Researcher: The target is an HTH marR-type domain-containing protein: MIEKVNLSGVIMELRNTAFHLLRQLFQQHTARWQHELPELTKPQYAVMRAIAEHSGIEQVDLTEAAVCTKATLAEMLSRMENRGLVKRENDPLDKRRRFVYLTAQGRALLAAAIPLGDRVDDEFLGRLSDEEREQFAQLVRKMMA

The starting minibinder is: SVMRRFYKLAKAAQNSDNPREAFEEMRREMEGSGDFDEAARRSFDAIYEAFLEAEREKERERQ

Structure prediction before any mutation:
Amino acid sequence: MIEKVNLSGVIMELRNTAFHLLRQLFQQHTARWQHELPELTKPQYAVMRAIAEHSGIEQVDLTEAAVCTKATLAEMLSRMENRGLVKRENDPLDKRRRFVYLTAQGRALLAAAIPLGDRVDDEFLGRLSDEEREQFAQLVRKMMA
Amino acid sequence: SVMRRFYKLAKAAQNSDNPREAFEEMRREMEGSGDFDEAARRSFDAIYEAFLEAEREKERERQ
């Protein structure tokens, strides 16, 4: 049992704590994303961006971009392959290694998605100055270091 | 969604007797409507450019 105390001067209220605020922000952004781009989840979009930026990327290296487990990534890539968005090829010298590529259809979908994704991001970032946006990214990276 | 609409239009244009003309007609109609914002225009342009690249690839394969 935890007695209720007056927390105003001693402990920060949950609603004002950084990671509760971040969770709320992420949920708002996800809802806007799903409304505007139902064709691609944010992890699928991130994976496609990573593949486009790193030609011939190995499947194991995509877990960072998707922020998920290896098993979840494999399921996601299988669904995207079934949709014709990506293609996977084994390394002929080491069949345990898989390389992932965007198809022409995948490149087209990604290219169409980018300006719409930027519009969703700007609904939130547009409330910040350029200096504030840069500072925010720097602070997040500092916390992740 | 805007992207699903553009994808359906692109498939219809690819199946027309003159796909390139069909795409350009759709672009003109959307630009004239007044409810086509900049992000939607950039999204449509990306689909159109992907279509043009696919047509160039088909032409190279015939040679």
């Amino acid at each position: 049992m935890i007695e209720k105390v007056n927390l105003s001067g001693v402990i920060m209220e949950l609603r004002n704590t950084a990671f509760h605020l971040l969770r709320q922000l992420f949920q708002q952004h996800t809802a806007r994303w799903q409304h505007e781009l139902p064709e691609l989840t944010k992890p699928q979009y991130a994976v496609m961006r990573a593949i486009a930026e790193h030609s011939g990327i190995e499947q194991v290296d995509l877990t960072e971009a998707a922020v998920c487990t290896k098993a979840t990534l494999a399921e996601m890539l299988s669904r995207m392959e079934n949709r014709g968005l990506v293609k996977r090829e084994n390394d002929p010298l080491d069949k345990r290694r898989r390389f992932v590529y965007l198809t022409a259809q995948g490149r087209a979908l990604l290219a169409a998605a980018i300006p719409l994704g930027d519009r969703v991001d700007d609904e939130f970032l547009g409330r910040l100055s350029d200096e504030e946006r840069e500072q925010f990214a720097q602070l997040v990276r500092k916390m992740m270091a | 969604s805007v992207m699903r609409r553009f994808y359906k239009l692109a498939k219809a244009a690819q199946n027309s007797d003159n796909p390139r003309e069909a795409f350009e007609e759709m672009r003109r109609e959307m630009e004239g409507s007044g409810d086509f914002d900049e992000a939607a225009r950039r999204s449509f342009d990306a689909i159109y450019e992907a279509f043009l690249e696919a047509e160039r690839e088909k032409e190279r394969e015939r040679q």

Modeller: All structures and effects here are computed, and none is confirmed by experiment.

Researcher: What happens with the binder edits Ser1 to Asn, Arg4 to Met, Asp37 to Glu and Ala46 to Leu?

Modeller: They are expected to reduce affinity. Originally, Ser1 and Arg4 hydrogen-bond to the target's Glu39, Asp37 pairs with its Arg119, and Ala46 touches its Ala111. The variant has no reliable placement, leaving the cause unclear.

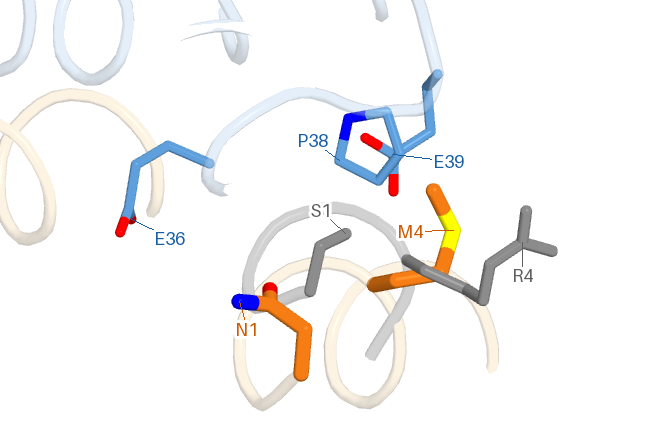
Arg4 to Met and Ser1 to Asn, overlaid on the earlier pose near Glu36, Pro38 and Glu39, with old side chains gray, new ones orange and target residues blue. Throughout, dashed lines are the polar contacts of just the one model drawn; the text counts only contacts that most of the models share.

Researcher: And Tyr7 to Trp with Ala46 to Glu?

Modeller: Affinity is expected to fall. Tyr7 only grazes the target's Gln105, while Ala46 rests on its Ala111. Added bulk or charge may fit poorly, but no dependable pose shows this.

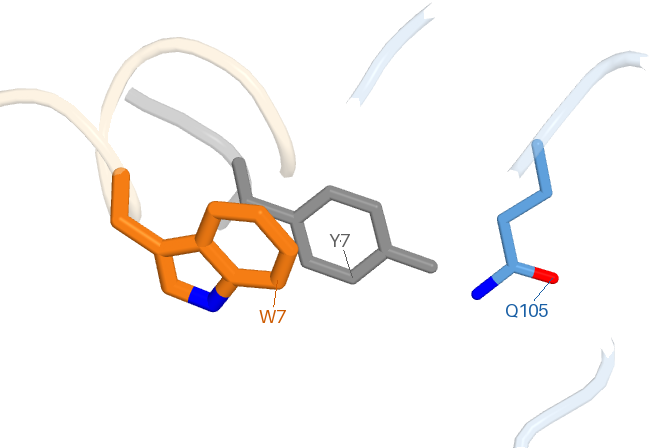
Tyr7 to Trp, overlaid on the earlier pose near target Gln105.

Researcher: What about Lys11 to Glu and Ser43 to Ala?

Modeller: This pair is expected to enhance affinity and becomes the baseline. Position 11 makes no steady contact either way. Ala43, in helix 3, gives up a hydrogen bond to the backbone of target Ala112 but still packs against Ala112 and Leu116. A methyl group plausibly suits that nonpolar patch, though neither edit is isolated.

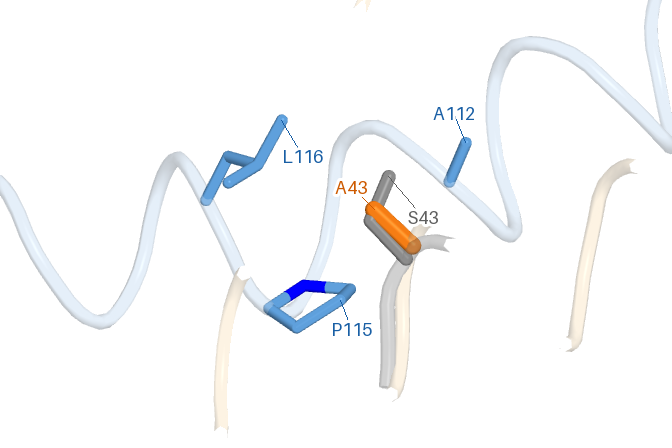
Ser43 to Ala beside target Ala112, Pro115 and Leu116.

Researcher: Gln14 to Leu, in helix 1?

Modeller: That is expected to reduce affinity. Gln14 has no lasting target contact here and the variant's placement is uncertain, so contacts offer no explanation.

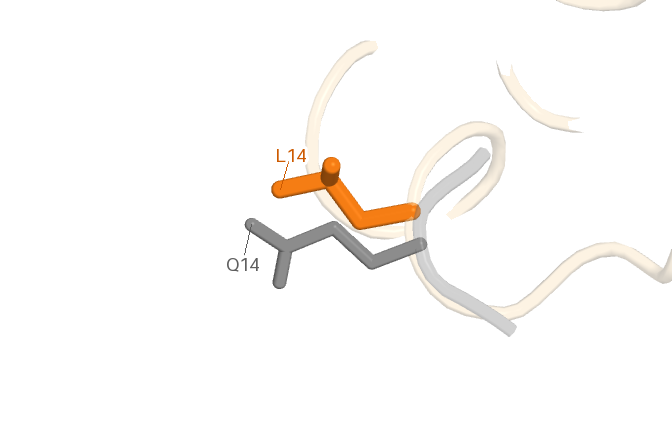
Gln14 to Leu, with no target residue close enough to draw.

Researcher: How does Tyr7 to Val fare?

Modeller: Expected affinity is about unchanged, so the baseline stays. Valine loses tyrosine's packing against the target's Leu109, and nearby hydrogen bonds to its Glu39 disappear, apparently at little net cost.

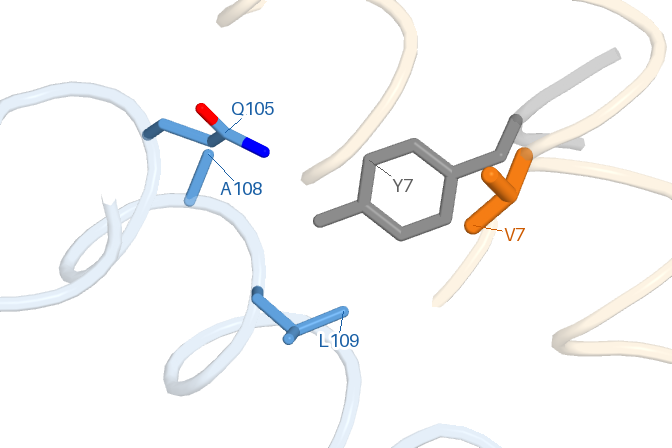
Tyr7 to Val near target Gln105, Ala108 and Leu109.

Researcher: Suppose we combine Met3 to Phe, Lys8 to Ala, Ala39 to Val and Ile47 to Ser.

Modeller: A large enhancement in affinity is expected, making this the baseline. The pose shifts. Like methionine, Phe3 touches the target's Leu109, Ala113 and Leu116, but it also reaches Leu37 and Leu40, a hydrophobic cluster that should suit an aromatic ring. Ser47 keeps isoleucine's contact with target Ala112 and adds a hydrogen bond to the Ala108 backbone. Val39 retains packing on target Pro115 and Arg119, while position 8 still lacks steady contact. The credit cannot be divided among the edits.

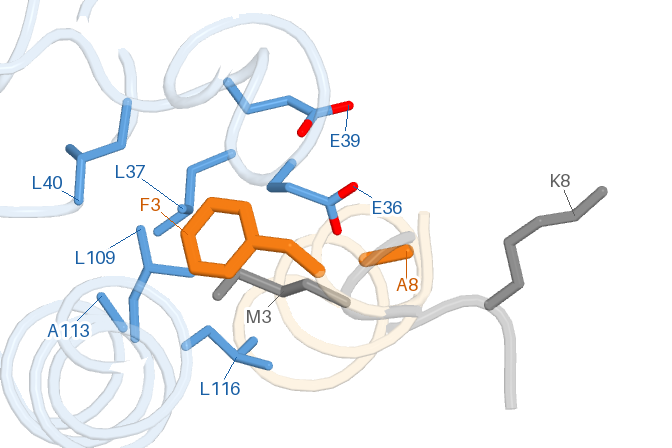
Met3 to Phe and Lys8 to Ala, with target Leu37, Leu40, Leu109, Ala113 and Leu116.

Researcher: Then Phe6 to Leu with Gln14 to Leu?

Modeller: Affinity is expected to drop sharply. In the shifted pose, Phe6 covers the target's Ala112 and Leu116, and Gln14 hydrogen-bonds to its Gln105 backbone. The smaller Leu6 reaches only Ala112, and Leu14 has no polar group to make that bond. Either loss could matter.

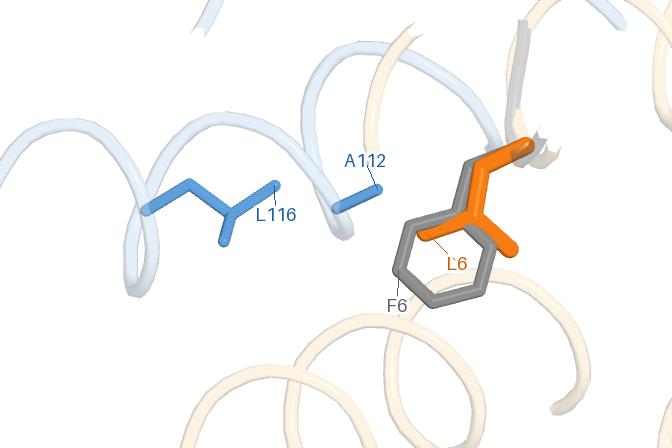
Phe6 to Leu beside target Ala112 and Leu116.

Researcher: What do Ser47 to Tyr and Ala50 to Leu do?

Modeller: They are expected to reduce affinity greatly. These small helix 3 residues lie against the target's Ala108 and Arg107, respectively. Larger ones may hold the helices apart, though the variant has no trustworthy pose to confirm it.

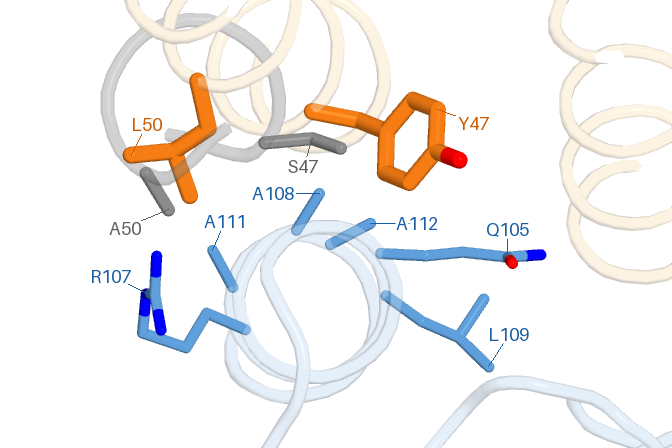
Ser47 to Tyr and Ala50 to Leu near target Arg107, Ala108 and Ala112.

Researcher: And Tyr7 to Val, Ser47 to Asn, Phe51 to Val and Ala54 to Asp?

Modeller: A steep reduction in affinity is expected. The edits disturb Tyr7's hydrogen bond to target Arg83 and the helix 3 face covering target Ala104, Arg107 and Ala108. With the new placement unresolved, no single edit can be blamed.

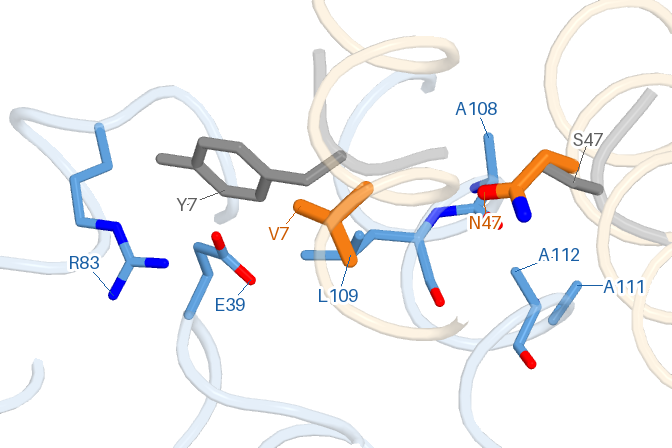
Ser47 to Asn and Tyr7 to Val, overlaid on the earlier pose near target Arg83, Ala108 and Leu109.

Researcher: Val2 to Leu, near the binder's N-terminus?

Modeller: Little change in affinity is expected, and valine stays. Valine packs against the target's Leu116, whereas leucine only brushes it and Arg119. Binder Ser1 also lets go of target Glu36, suggesting this edge is forgiving.

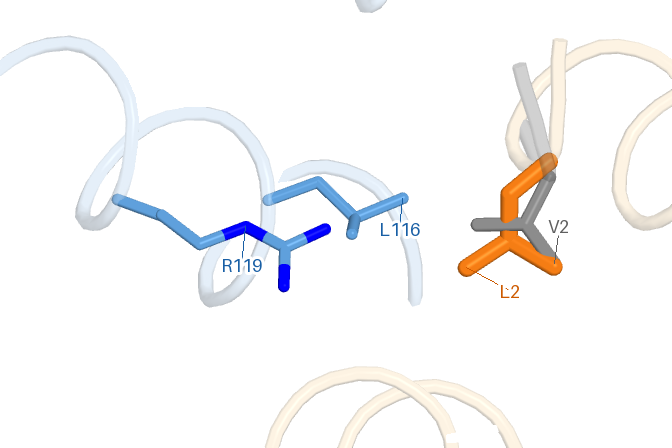
Val2 to Leu near target Leu116 and Arg119.

Researcher: What about Arg4 to Gly, Phe6 to Glu, Ser47 to Gly and Glu55 to Leu?

Modeller: Together they are expected to cut affinity severely, and no credible pose emerges. Arg4's salt bridge to target Glu39 and Ser47's hydroxyl are removed, while a charge replaces Phe6 at a nonpolar patch. Glycines may also destabilize the helices. Glu55 hardly touches the target to begin with.

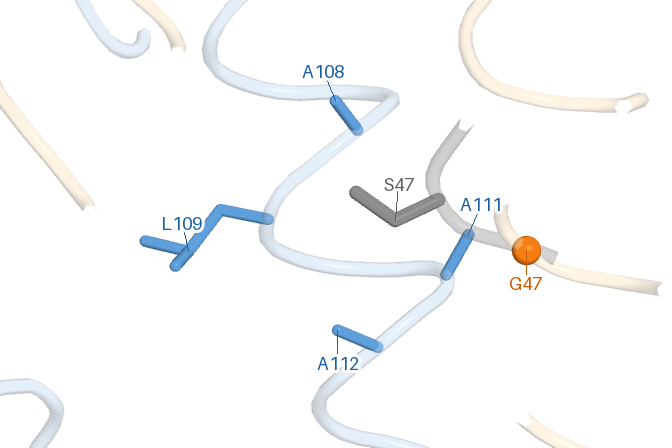
Ser47 to Gly, overlaid on the earlier pose near target Ala108 and Ala112.

Researcher: Gln14 to Phe with Val39 to Ala?

Modeller: Expected affinity is much lower. The pose moves, and Phe14 packs against the target's Arg83, Gly84 and Gln105 without glutamine's hydrogen bond. Ala39 loses valine's hold on target Pro115 and Arg119. The new packing apparently fails to compensate.

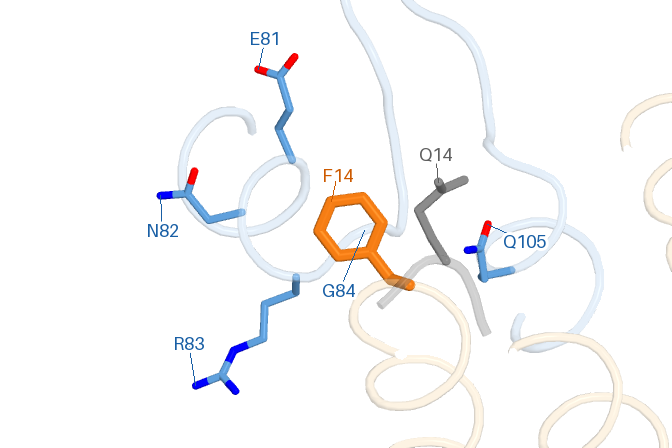
Gln14 to Phe near target Arg83, Gly84 and Gln105, with the old binder overlaid on the new pose.

Researcher: How about Phe6 to Leu, Gln14 to Phe, Val39 to Asp and Ala54 to Val?

Modeller: This design is expected to reduce affinity substantially. Asp39 gains a salt bridge to the target's Arg119 but leaves its Pro115. Leu6 loses target Leu116, Phe14 trades the hydrogen bond for more packing, and Val54 keeps alanine's partners. A new charge pair does not seem to offset the losses.

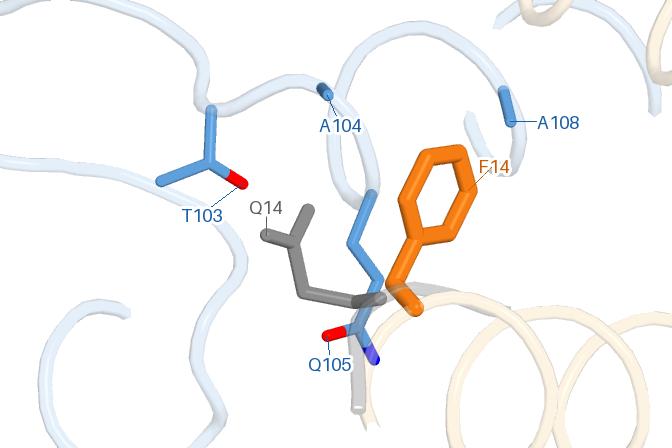
Gln14 to Phe beside target Ala104, Gln105 and Ala108.

Researcher: What does Tyr7 to Val do alone on this baseline?

Modeller: Here it is expected to enhance affinity, and it is carried forward. Valine keeps tyrosine's packing on the target's Glu39 and Leu109 but drops the contact and hydrogen bond with Arg83. The contacts don't explain the gain. Unlike in the earlier pose, valine reaches Leu109, so the edit's value may depend on how the helix sits.

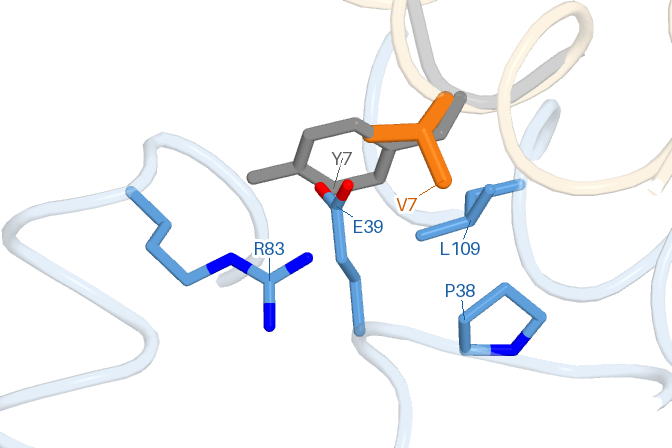
Tyr7 to Val among target Pro38, Glu39, Arg83 and Leu109.

Researcher: Now Phe6 to Leu, Gln14 to Leu, Ser47 to Ala and Ala54 to Asp?

Modeller: The expected result is a large reduction in affinity. Leu6 scarcely reaches the target's Ala112 and Leu116, and positions 14 and 47 lose their hydrogen bonds to its backbone. Asp54 forms a salt bridge with target Arg107 but gives up packing on Ala104.

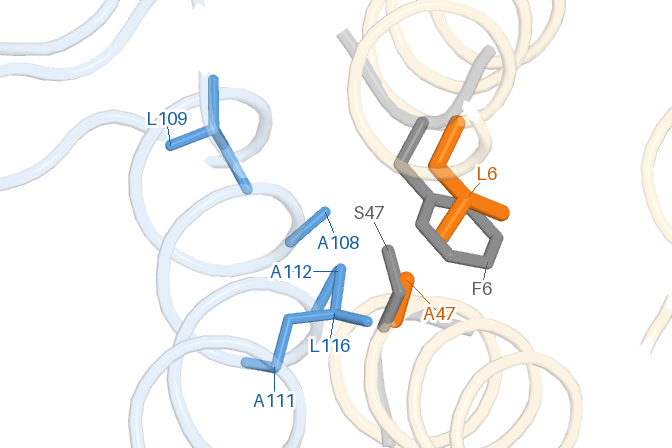
Ser47 to Ala and Phe6 to Leu near target Ala108, Ala112 and Leu116.

Researcher: And just Gln14 to Leu with Ala54 to Asp?

Modeller: Affinity is expected to fall, though less steeply. Leu14 again lacks the bond to target Gln105. Asp54 pairs with target Arg107, while binder Ala50 and Phe51 lose packing nearby. The milder drop suggests that keeping Phe6, Ser47 or both is valuable.

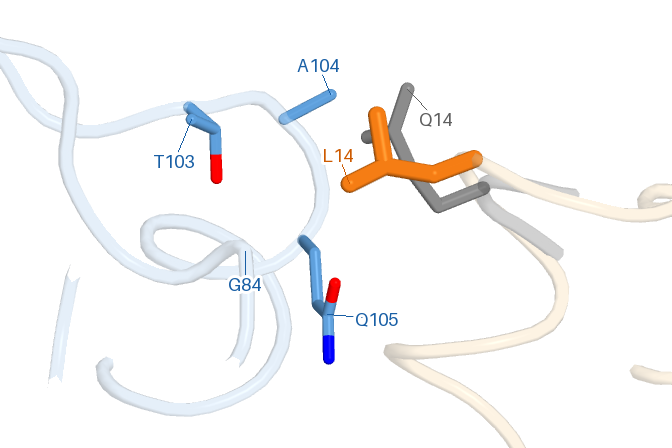
Gln14 to Leu near target Gly84, Ala104 and Gln105.

Researcher: What of Arg4 to Asp, Val7 to Gln, Ala10 to Ile and Ala46 to Ser?

Modeller: They are expected to reduce affinity markedly. Asp4 could repel the target's Glu39, which arginine attracts. Gln7 and Ser46 bring polar groups to target Leu109 and Ala111, and Ile10 may crowd its Gln105. These remain guesses without a reliable pose.

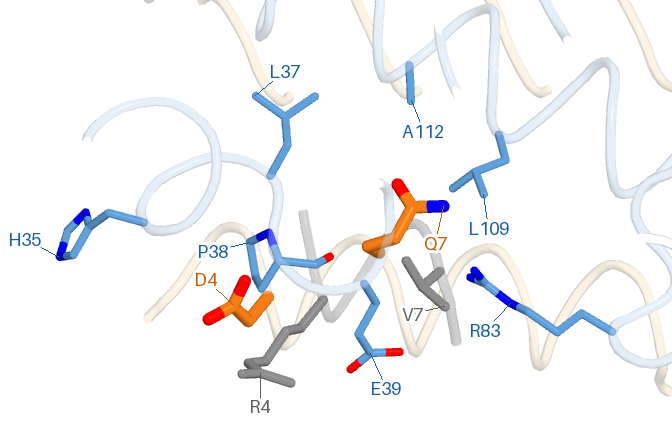
Val7 to Gln and Arg4 to Asp, overlaid on the earlier pose near target Pro38, Glu39 and Leu109.

Researcher: Glu57 to Asp, in helix 3?

Modeller: Affinity is expected to hold steady, so glutamate remains. Both acids form a salt bridge with the target's Arg107, suggesting that either length serves.

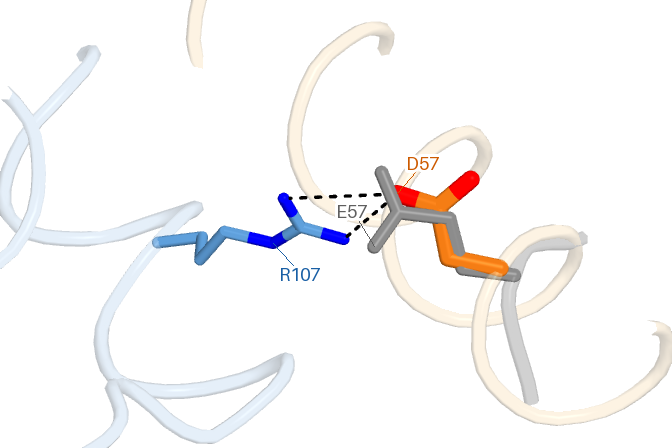
Glu57 to Asp beside target Arg107.

Researcher: And Gly32 to Gln, in helix 2?

Modeller: No appreciable change in affinity is expected, and the baseline stands. Neither residue makes steady contact with the target.

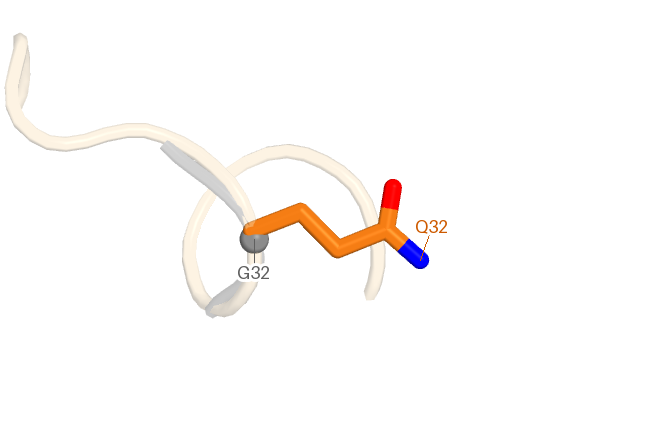
Gly32 to Gln, with no target residue within drawing range.

Researcher: Which design is best overall?

Modeller: The one combining Met3 to Phe, Tyr7 to Val, Lys8 to Ala, Lys11 to Glu, Ala39 to Val, Ser43 to Ala and Ile47 to Ser. It has a confidently modelled interface and is expected to enhance affinity greatly over the start: SVFRRFVALAEAAQNSDNPREAFEEMRREMEGSGDFDEVARRAFDASYEAFLEAEREKERERQ

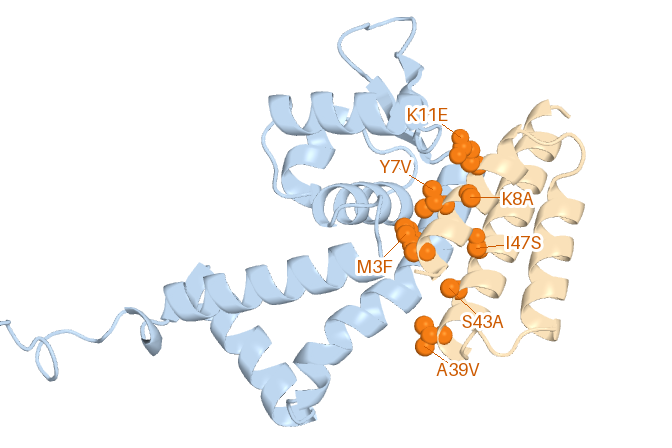
The final complex, with the target pale blue, the binder pale orange and side chains that differ from the start as orange spheres.

Researcher: What does this target want from a binder?

Modeller: The predictions favor nonpolar packing from helices 1 and 3, edged with polar contacts, though most evidence comes from combined edits. On helix 1, they favor aromatic Phe3 against the target's Leu37, Leu40 and Leu109, Phe6 over its Ala112 and Leu116, and compact Val7 on its Leu109. On helix 3, they favor Val39 against target Pro115, small residues at 43, 46, 47, 50 and 54, and Phe51 over target Ala104 and Ala108.

Binder Gln14 and Ser47 supply hydrogen bonds to the target's backbone. Binder Arg4, Asp37 and an acid at 57 complement the target's Glu39, Arg119 and Arg107, respectively. The predictions argue against shrinking Phe6, making position 14 hydrophobic, crowding the small helix 3 positions, or trading packing for extra salt bridges.